The target is an Hpt domain-containing protein from Roseinatronobacter.

Target sequence: MIAQLYEETRLDELLSLGGAELRDHFLADIQRCQAQLTQSMTFAASDQRQGLEQSRRVLHELRGISLTIGAAPLVKLCAEAEAYCDMGSLQDVIDRHADILTMCAALSDRISAHSAGLS

Starting antibody Fv, numbered sequentially along each chain: VH: QVHLVQSGAEVKEPGSSVTVSCKASGGTLRYLIMSWVRQAPGQGLEWMGGILPILAATTSAQRFQGRVTFTADESTTTVYMDLSSLRSDDTAVYYCARPDSGSGSFSSSPYGNYGISWGQGTLVTVSS VL: EIVMTQSPATLSLSSGERATLSCRASRSIGGNSAWYQQKPGQAPRLLIYDASYRATGFSARFAGSGSGTEFTLTISSLQSEDSAIYYCQQSSLFTRYTFGQGTKVEIK

Modelled complex:
């Protein structure tokens, strides 16, 4: 089975429920998680244990957002990165950081495009 | 892992109202839909509705519209179900439930290690 | 709106046998079905989601299959702890769910 970046039917059903207000909340919080993850990964260079714990918490929140909107590939990446945070494996988290950010950006673009159809 | 703890059993008179609470520990309410399901004695599962806490956006099954209200308090991570105009066939165990993907993991499934966390259930008995 | 119809109502089998539970949707739901296990006095547990993916905590003896209107839960080698009521569920609408009436599985 070839996994999609996110499940469009699930996202569409959510946005039909919550409209532009829900869209704006998702966009703001995805952007906040991207920024917080970058901050915590940068901090991990100075204090690895605390940086990884901060990163794990951000990844957990992002995984929850992703689960709700049906972004299965992002759920999977966040879950793997979370596991590596728990294992103390900083390099494996670093290796996934760019892909996580790319998927967040793609998801934000899709959410924004959906609102253009709602207005 | 999220743990959902519900309020205790209640005995109510017909025509009255009940509020069942569901407190989530170990996670945020913000983005995950909390669903409510009930089960009358000896009967199957019946979906009642749910709430998306970030907006307090709700949906309910048609048979409960006008009688059920869902609310959320993010500061206490608690969701509430209010059922009014109670009648004897509302006697049931009421459950809250929400998605739970557990801690970080490696998995081939589309959503990783996917599951549902359920509250322990709240028995509401409506006297006949 | 979608009605989920389960059969049989009760399935009585010996330990080690293969159990097959059926669920029919009144109209196509694609692969958007789930199965739940419920033991007496307990909350239901998610067993199968999206027709065929097993939830955390269940052995490979449990397998789900089907699409469209016909869905099947198979227990390949029935154990005493599998005695429960099994519910199928339509989950094609994210905020609305419909449960079947349940199939009781008993060990002789």
């Amino acid at each position: 089975m070839i996994a999609q970046l996110y499940e469009e039917t699930r996202l569409d059903e959510l946005l039909s429920l919550g409209g532009a207000e829900l869209r704006d909340h998702f966009l703001a919080d995805i952007q906040r998680c991207q920024a917080q993850l970058t901050q915590s990964m940068t901090f991990a260079a100075s204090d690895q244990r605390q940086g990884l714990e901060q990163s794990r918490r951000v990844l957990h929140e992002l995984r929850g957002i992703s689960l709700t909107i049906g972004a299965a590939p992002l759920v999977k990446l966040c879950a793997e990165a979370e596991a590596y945070c728990d294992m103390g494996s900083l390099q494996d988290v670093i290796d996934r950081h760019a892909d996580i950010l790319t998927m967040c950006a793609a998801l934000s673009d899709r959410i924004s495009a959906h609102s253009a159809g709602l207005s | 892992q999220v743990h959902l703890v519900q309020s205790g059993a209640e005995v109510k008179e017909p025509g009255s109202s009940v509020t069942v609470s569901c407190k989530a520990s170990g996670g945020t309410l913000r983005y995950l839909i909390m669903s409510w399901v009930r089960q009358a004695p000896g009967q199957g599962l019946e979906w009642m509705g749910g709430i998306l806490p970030i907006l307090a956006a709700t949906t309910s099954a048609q048979r409960f519209q006008g009688r059920v209200t869902f609310t959320a308090d993010e500061s206490t991570t608690t969701v509430y179900m209010d059922l009014s105009s109670l009648r004897s066939d509302d006697t049931a165990v009421y459950y809250c439930a929400r998605p739970d993907s557990g801690s970080g993991s490696f998995s081939s499934s589309p959503y990783g290690n996917y599951g549902i966390s359920w509250g322990q259930g709240t028995l509401v008995t409506v006297s006949s | 709106e979608i009605v989920m119809t389960q059969s049989p109502a009760t399935l009585s089998l010996s330990s080690g046998e293969r159990a097959t539970l059926s669920c029919r949707a009144s109209r196509s739901i694609g692969g958007n079905s789930a199965w739940y296990q419920q033991k007496p006095g307990q909350a239901p547990r998610l067993l199968i989601y999206d027709a065929s993916y097993r939830a955390t905590g269940f052995s490979a003896r449990f397998a789900g299959s089907g699409s469209g209107t016909e869905f099947t839960l198979t227990i390949s080698s029935l154990q005493s702890e599998d005695s429960a009521i099994y519910y199928c569920q339509q989950s094609s609408l994210f905020t609305r769910y419909t449960f079947g009436q349940g199939t009781k599985v008993e060990i002789k």

All structures and binding effects here are computed, not measured, and may be mistaken.

## Heavy-chain L55G

Which way does heavy-chain L55G shift affinity?

Prediction: Sharply upward, making this the baseline. In CDR-H2, Leu55 rests against target Gly18, Glu21 and Leu22, whereas glycine only grazes Leu22 and His25. Heavy-chain Tyr31 gains hydrogen bonds to target Arg32 and Glu61, and heavy-chain Leu52 reaches target Thr68. Removing bulk may let the neighbouring loops settle closer.

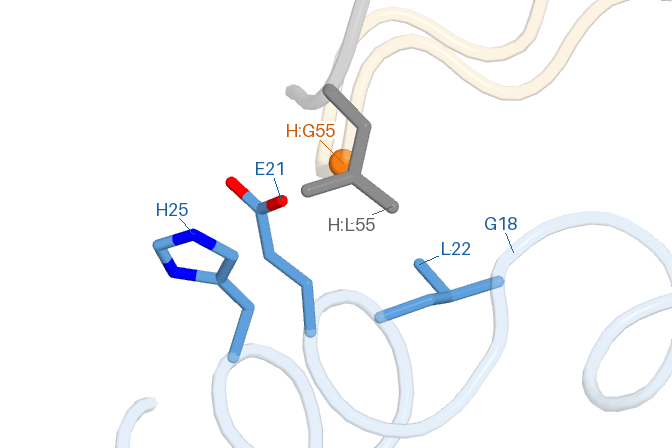
Heavy-chain L55G, with the old side chain gray, the new residue orange, and target Gly18, Glu21, Leu22 and His25 blue. Each close-up shows one of several predicted models, with close polar atoms joined by dashes; the text counts only contacts that most of the models share.

## Heavy-chain I33L, light-chain F94S

Is heavy-chain I33L with light-chain F94S expected to enhance or reduce affinity?

Prediction: Neither, so the baseline stays. In CDR-H1, Leu33 loses isoleucine's contact with target Thr68. In CDR-L3, Ser94 trades phenylalanine's packing against target Leu14 and Leu17 for contact with Arg10, including a hydrogen bond to its backbone. Losses and gains may cancel.

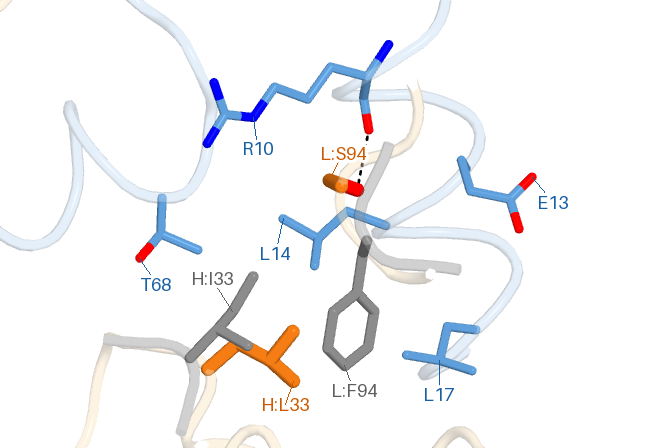
Light-chain F94S and heavy-chain I33L with target Arg10, Glu13, Leu14, Leu17 and Thr68.

## Heavy-chain T59W/F106W

For binding, is heavy-chain T59W/F106W an improvement or a regression?

Prediction: A large regression. Trp59 in CDR-H2 presses on target Leu17, which threonine only brushes. In CDR-H3, Trp106 keeps phenylalanine's contacts with target Ala83, Tyr84 and Met87 but loses Glu80. Heavy-chain Gly102 loses its backbone hydrogen bond to target Arg63, suggesting that the added bulk displaces the loop.

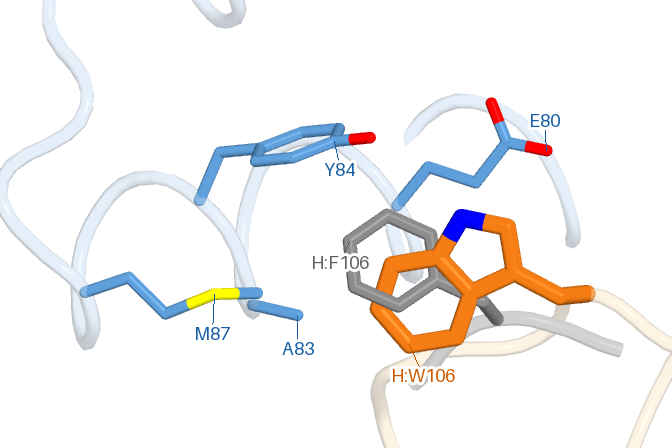
Heavy-chain F106W with target Glu80, Ala83, Tyr84 and Met87.

## Heavy-chain G102R/Y114N

Is the heavy-chain G102R/Y114N candidate a stronger binder?

Prediction: No, it is much weaker. Both swaps lie in CDR-H3, and the pose shifts. Arg102 gives up glycine's backbone hydrogen bond to target Arg63 and sits near the like-charged target Arg10. Asn114 loses tyrosine's packing against target Leu67. Either repulsion or lost hydrophobic contact could be responsible.

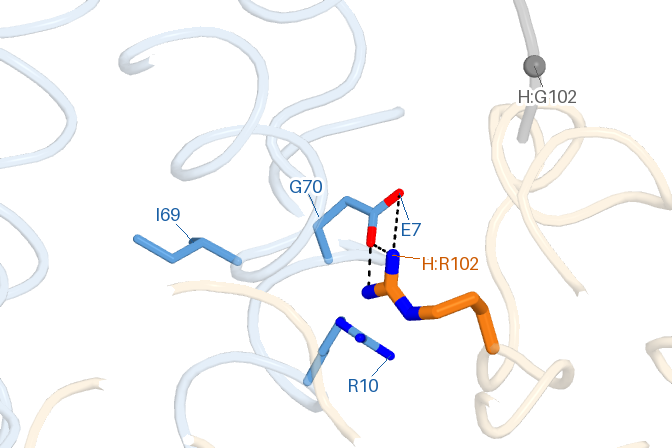
Heavy-chain G102R with target Glu7, Arg10, Ile69 and Gly70, the old binder overlaid on the new pose.

## Heavy-chain R30K/Y111I

How does heavy-chain R30K/Y111I alter recognition of the target?

Prediction: Recognition is about unchanged, and the baseline stays. Lys30 in CDR-H1 preserves arginine's salt bridge to target Asp29, though near the positive target Arg32. Ile111 in CDR-H3 keeps target Ala72 and Val75 but loses tyrosine's Glu7 hydrogen bond and its Leu67 and Gly70 contacts. New backbone hydrogen bonds from heavy-chain Ser107 and Ser109 to target Lys76 may compensate.

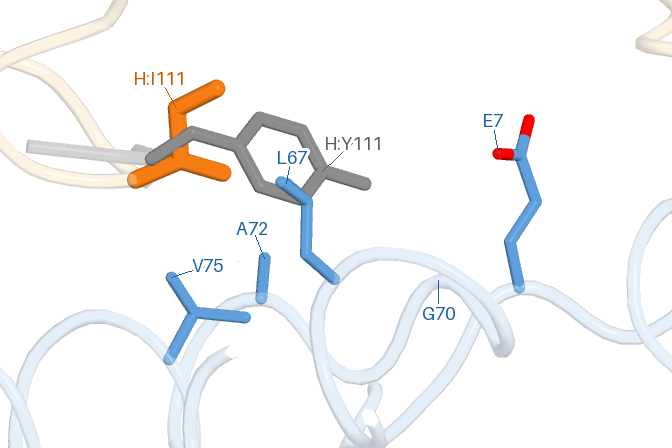
Heavy-chain Y111I with target Glu7, Leu67, Gly70, Ala72 and Val75.

## Heavy-chain L32R, light-chain F94I

Does heavy-chain L32R with light-chain F94I make a better binder than the baseline?

Prediction: No, a poorer one. Leu32 in CDR-H1 lies against target Gly64; arginine instead touches Leu67 and approaches Arg63, which may repel it. Light-chain Ile94 leaves target Leu17 for Arg10 and Glu13, keeping Leu14. Its backbone bonds to Glu13, but light-chain Thr95 loses its own hydrogen bond there.

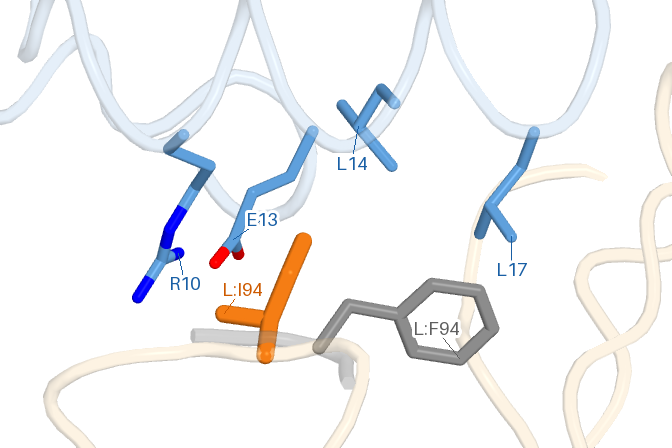
Light-chain F94I with target Arg10, Glu13, Leu14 and Leu17.

## Heavy-chain L32E/P110V

In which direction does heavy-chain L32E/P110V move affinity?

Prediction: Downward. Glu32 loses leucine's contact with target Gly64 and only skims Thr68. Pro110 in CDR-H3 lightly touches target Ala72 and Lys76, while valine meets Ala3 in a shifted pose. With both charges tried, position 32 may prefer a nonpolar side chain, although neither swap is isolated.

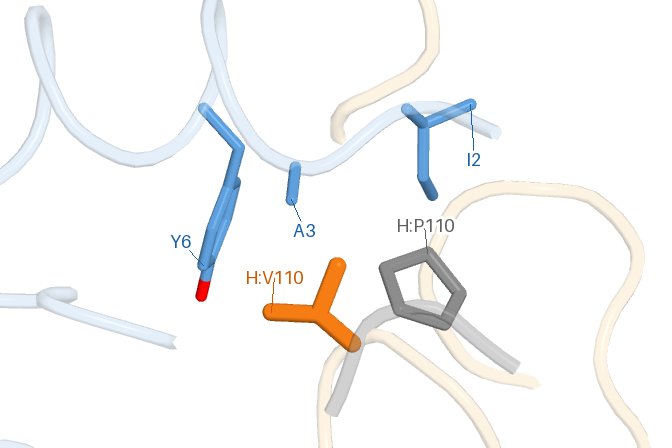
Heavy-chain P110V with target Ile2, Ala3 and Tyr6, the old binder overlaid on the new pose.

## Heavy-chain F106A, light-chain F94M

Should heavy-chain F106A with light-chain F94M raise or reduce affinity?

Prediction: It should reduce it greatly. Alanine cannot replace the Phe106 ring against target Glu80, Ala83, Tyr84 and Met87, and heavy-chain Ser105 loses its backbone bond to target Ala79. Light-chain Met94 exchanges the target leucines for Arg10 and a backbone bond to Glu13. Since an earlier candidate tolerates losing Phe94, losing Phe106 is the likelier cause.

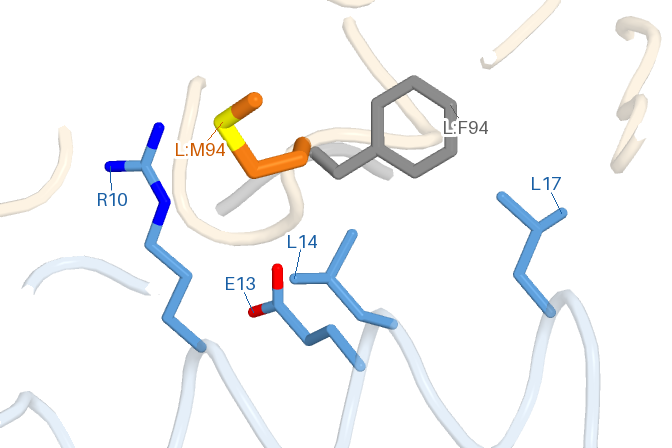
Light-chain F94M with target Arg10, Glu13, Leu14 and Leu17.

## Heavy-chain G104E/P110Y

Does heavy-chain G104E/P110Y advance binding or set it back?

Prediction: It is a large setback. In CDR-H3, Gly104 grazes target Arg63, Ala79, Glu82 and Ala83, while glutamate finds no lasting partner. Tyr110 packs against target Ala72, but heavy-chain Tyr31 and Ser101 lose bonds to target Arg32 and Arg63, respectively. Both proline replacements fare poorly, so its rigidity may help shape the loop.

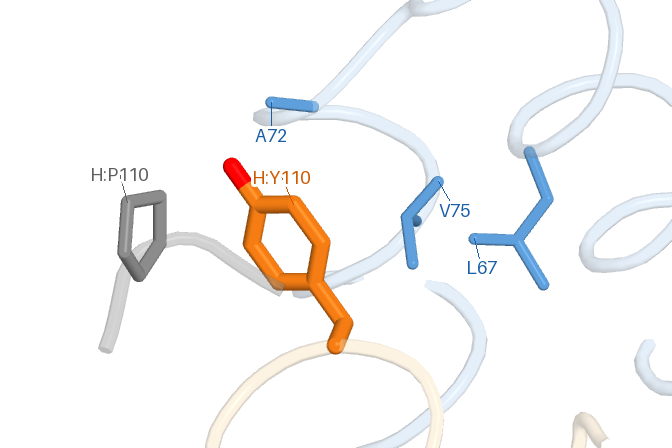
Heavy-chain P110Y with target Leu67, Ala72 and Val75, the old binder overlaid on the new pose.

## Heavy-chain Y111I, light-chain F94V

Does heavy-chain Y111I with light-chain F94V bind more strongly?

Prediction: Yes, and both swaps join the baseline. Ile111 keeps only target Ala72 of tyrosine's partners, and the backbone bonds to target Lys76 reappear. Val94 gives up target Leu17, nestles against Arg10, Glu13 and Leu14, and bonds to Glu13 through its backbone. Y111I makes no net difference alongside R30K, so valine may supply the gain, though neither is tested alone.

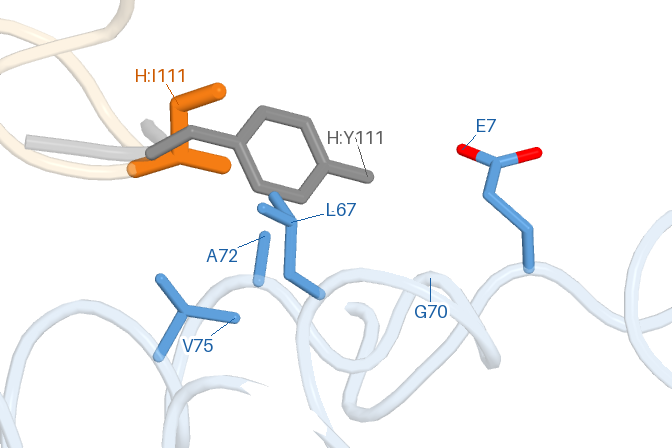
Heavy-chain Y111I with target Glu7, Leu67, Gly70, Ala72 and Val75.

## Heavy-chain G104E, light-chain L93S

What does heavy-chain G104E with light-chain L93S do to recognition?

Prediction: Recognition improves, and both swaps are carried forward. Glu104 now packs against target Ala79 and Glu80, though heavy-chain Ser105 loses its Ala79 bond. In CDR-L3, Ser93 replaces leucine's packing on target Glu13 with a hydrogen bond, which suits a carboxylate. The earlier drop with G104E may therefore reflect P110Y or the different baseline.

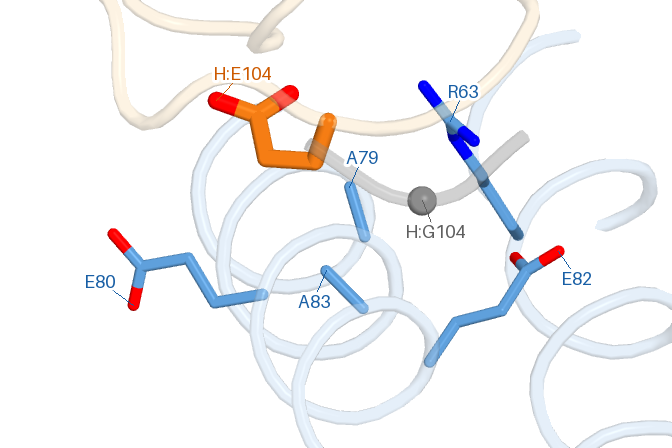
Heavy-chain G104E with target Arg63, Ala79, Glu80, Glu82 and Ala83.

## Heavy-chain T58D, light-chain T95I

Is the candidate with heavy-chain T58D and light-chain T95I a better binder than the baseline?

Prediction: No, it is poorer. Asp58 in CDR-H2 only brushes target Leu17, and Ile95 in CDR-L3 packs against it, just as the threonines do. The contacts do not explain the decline.

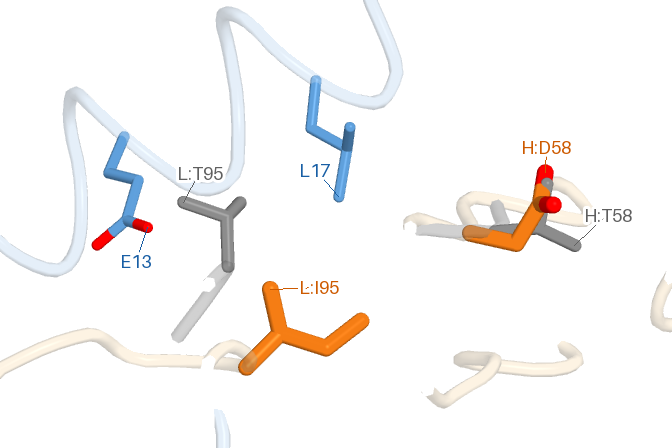
Light-chain T95I and heavy-chain T58D with target Glu13 and Leu17, the old binder overlaid on the new pose.

## Heavy-chain S101G/S109F

Where does heavy-chain S101G/S109F send affinity?

Prediction: Steeply downward. In CDR-H3, Gly101 skims target Arg63 and Leu67 as serine does, while Phe109 loses the backbone bond to target Lys76. CDR-H1 also loses contacts with target Arg32, Gly64 and Thr68, suggesting that the disturbance spreads between loops.

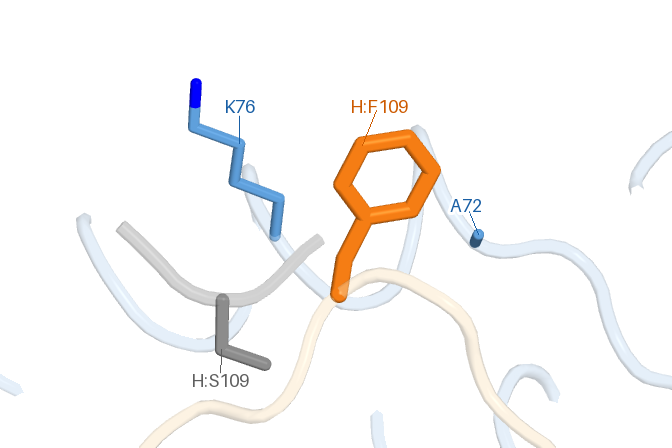
Heavy-chain S109F with target Ala72 and Lys76.

## Heavy-chain Y31K/S109D

Is heavy-chain Y31K/S109D likely to enhance affinity or reduce it?

Prediction: It reduces it greatly, and the model finds no reliable pose. In the baseline, Tyr31 hydrogen-bonds to target Asp29, Arg32, Glu61 and, through its backbone, Thr68, while packing against Ile65; Ser109 bonds to target Lys76. Lysine probably cannot replace that ring and hydroxyl, but the new contacts are unknown and S109D may contribute.

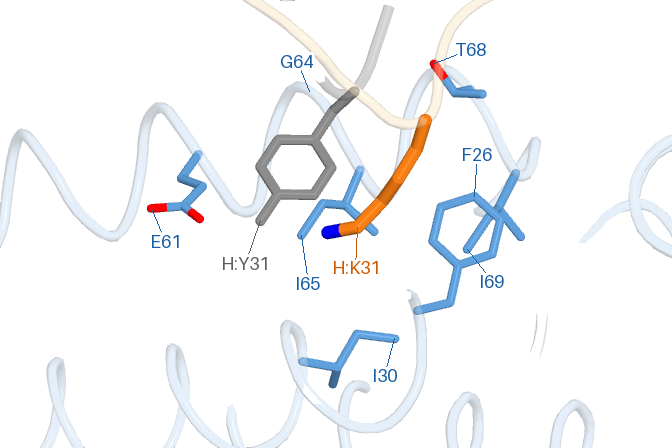
Heavy-chain Y31K laid onto the baseline pose, with target Phe26, Ile30, Glu61, Gly64, Ile65, Thr68 and Ile69.

## What this target wants

The best design combines heavy-chain L55G/G104E/Y111I with light-chain L93S/F94V. It is predicted to bind far better than the start, with a confidently modelled interface.

Final sequences: VH: QVHLVQSGAEVKEPGSSVTVSCKASGGTLRYLIMSWVRQAPGQGLEWMGGILPIGAATTSAQRFQGRVTFTADESTTTVYMDLSSLRSDDTAVYYCARPDSGSESFSSSPIGNYGISWGQGTLVTVSS VL: EIVMTQSPATLSLSSGERATLSCRASRSIGGNSAWYQQKPGQAPRLLIYDASYRATGFSARFAGSGSGTEFTLTISSLQSEDSAIYYCQQSSSVTRYTFGQGTKVEIK

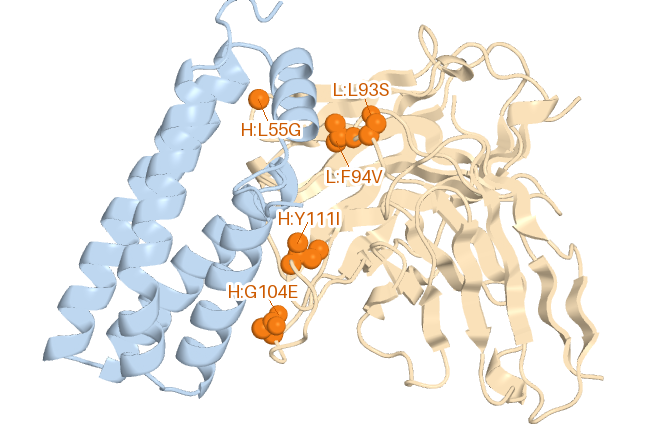
The final complex, with the target pale blue, the binder pale orange and the changed side chains as orange spheres.

On the heavy chain, the predictions favor Tyr31 bonding to the target's Asp29, Arg32 and Glu61, a positive residue at 30 facing target Asp29, and Phe106 against target Tyr84 and Met87. Leu32 and Tyr114 supply packing at target Gly64 and Leu67. Glycine at 55 is the only swap with an isolated predicted benefit. CDR-H3 appears best with Gly102, Ser109 and Pro110 intact, preserving backbone bonds to target Arg63 and Lys76, and it accommodates Glu104 and Ile111.

On the light chain, they favor a small hydrogen-bond donor at 93 and compact valine at 94, both engaging target Glu13.

With the caution that these lessons come from paired swaps, the predictions argue against charge at heavy-chain 31, 32 or 102, shrinking or enlarging Phe106, and replacing Ser109 or Pro110.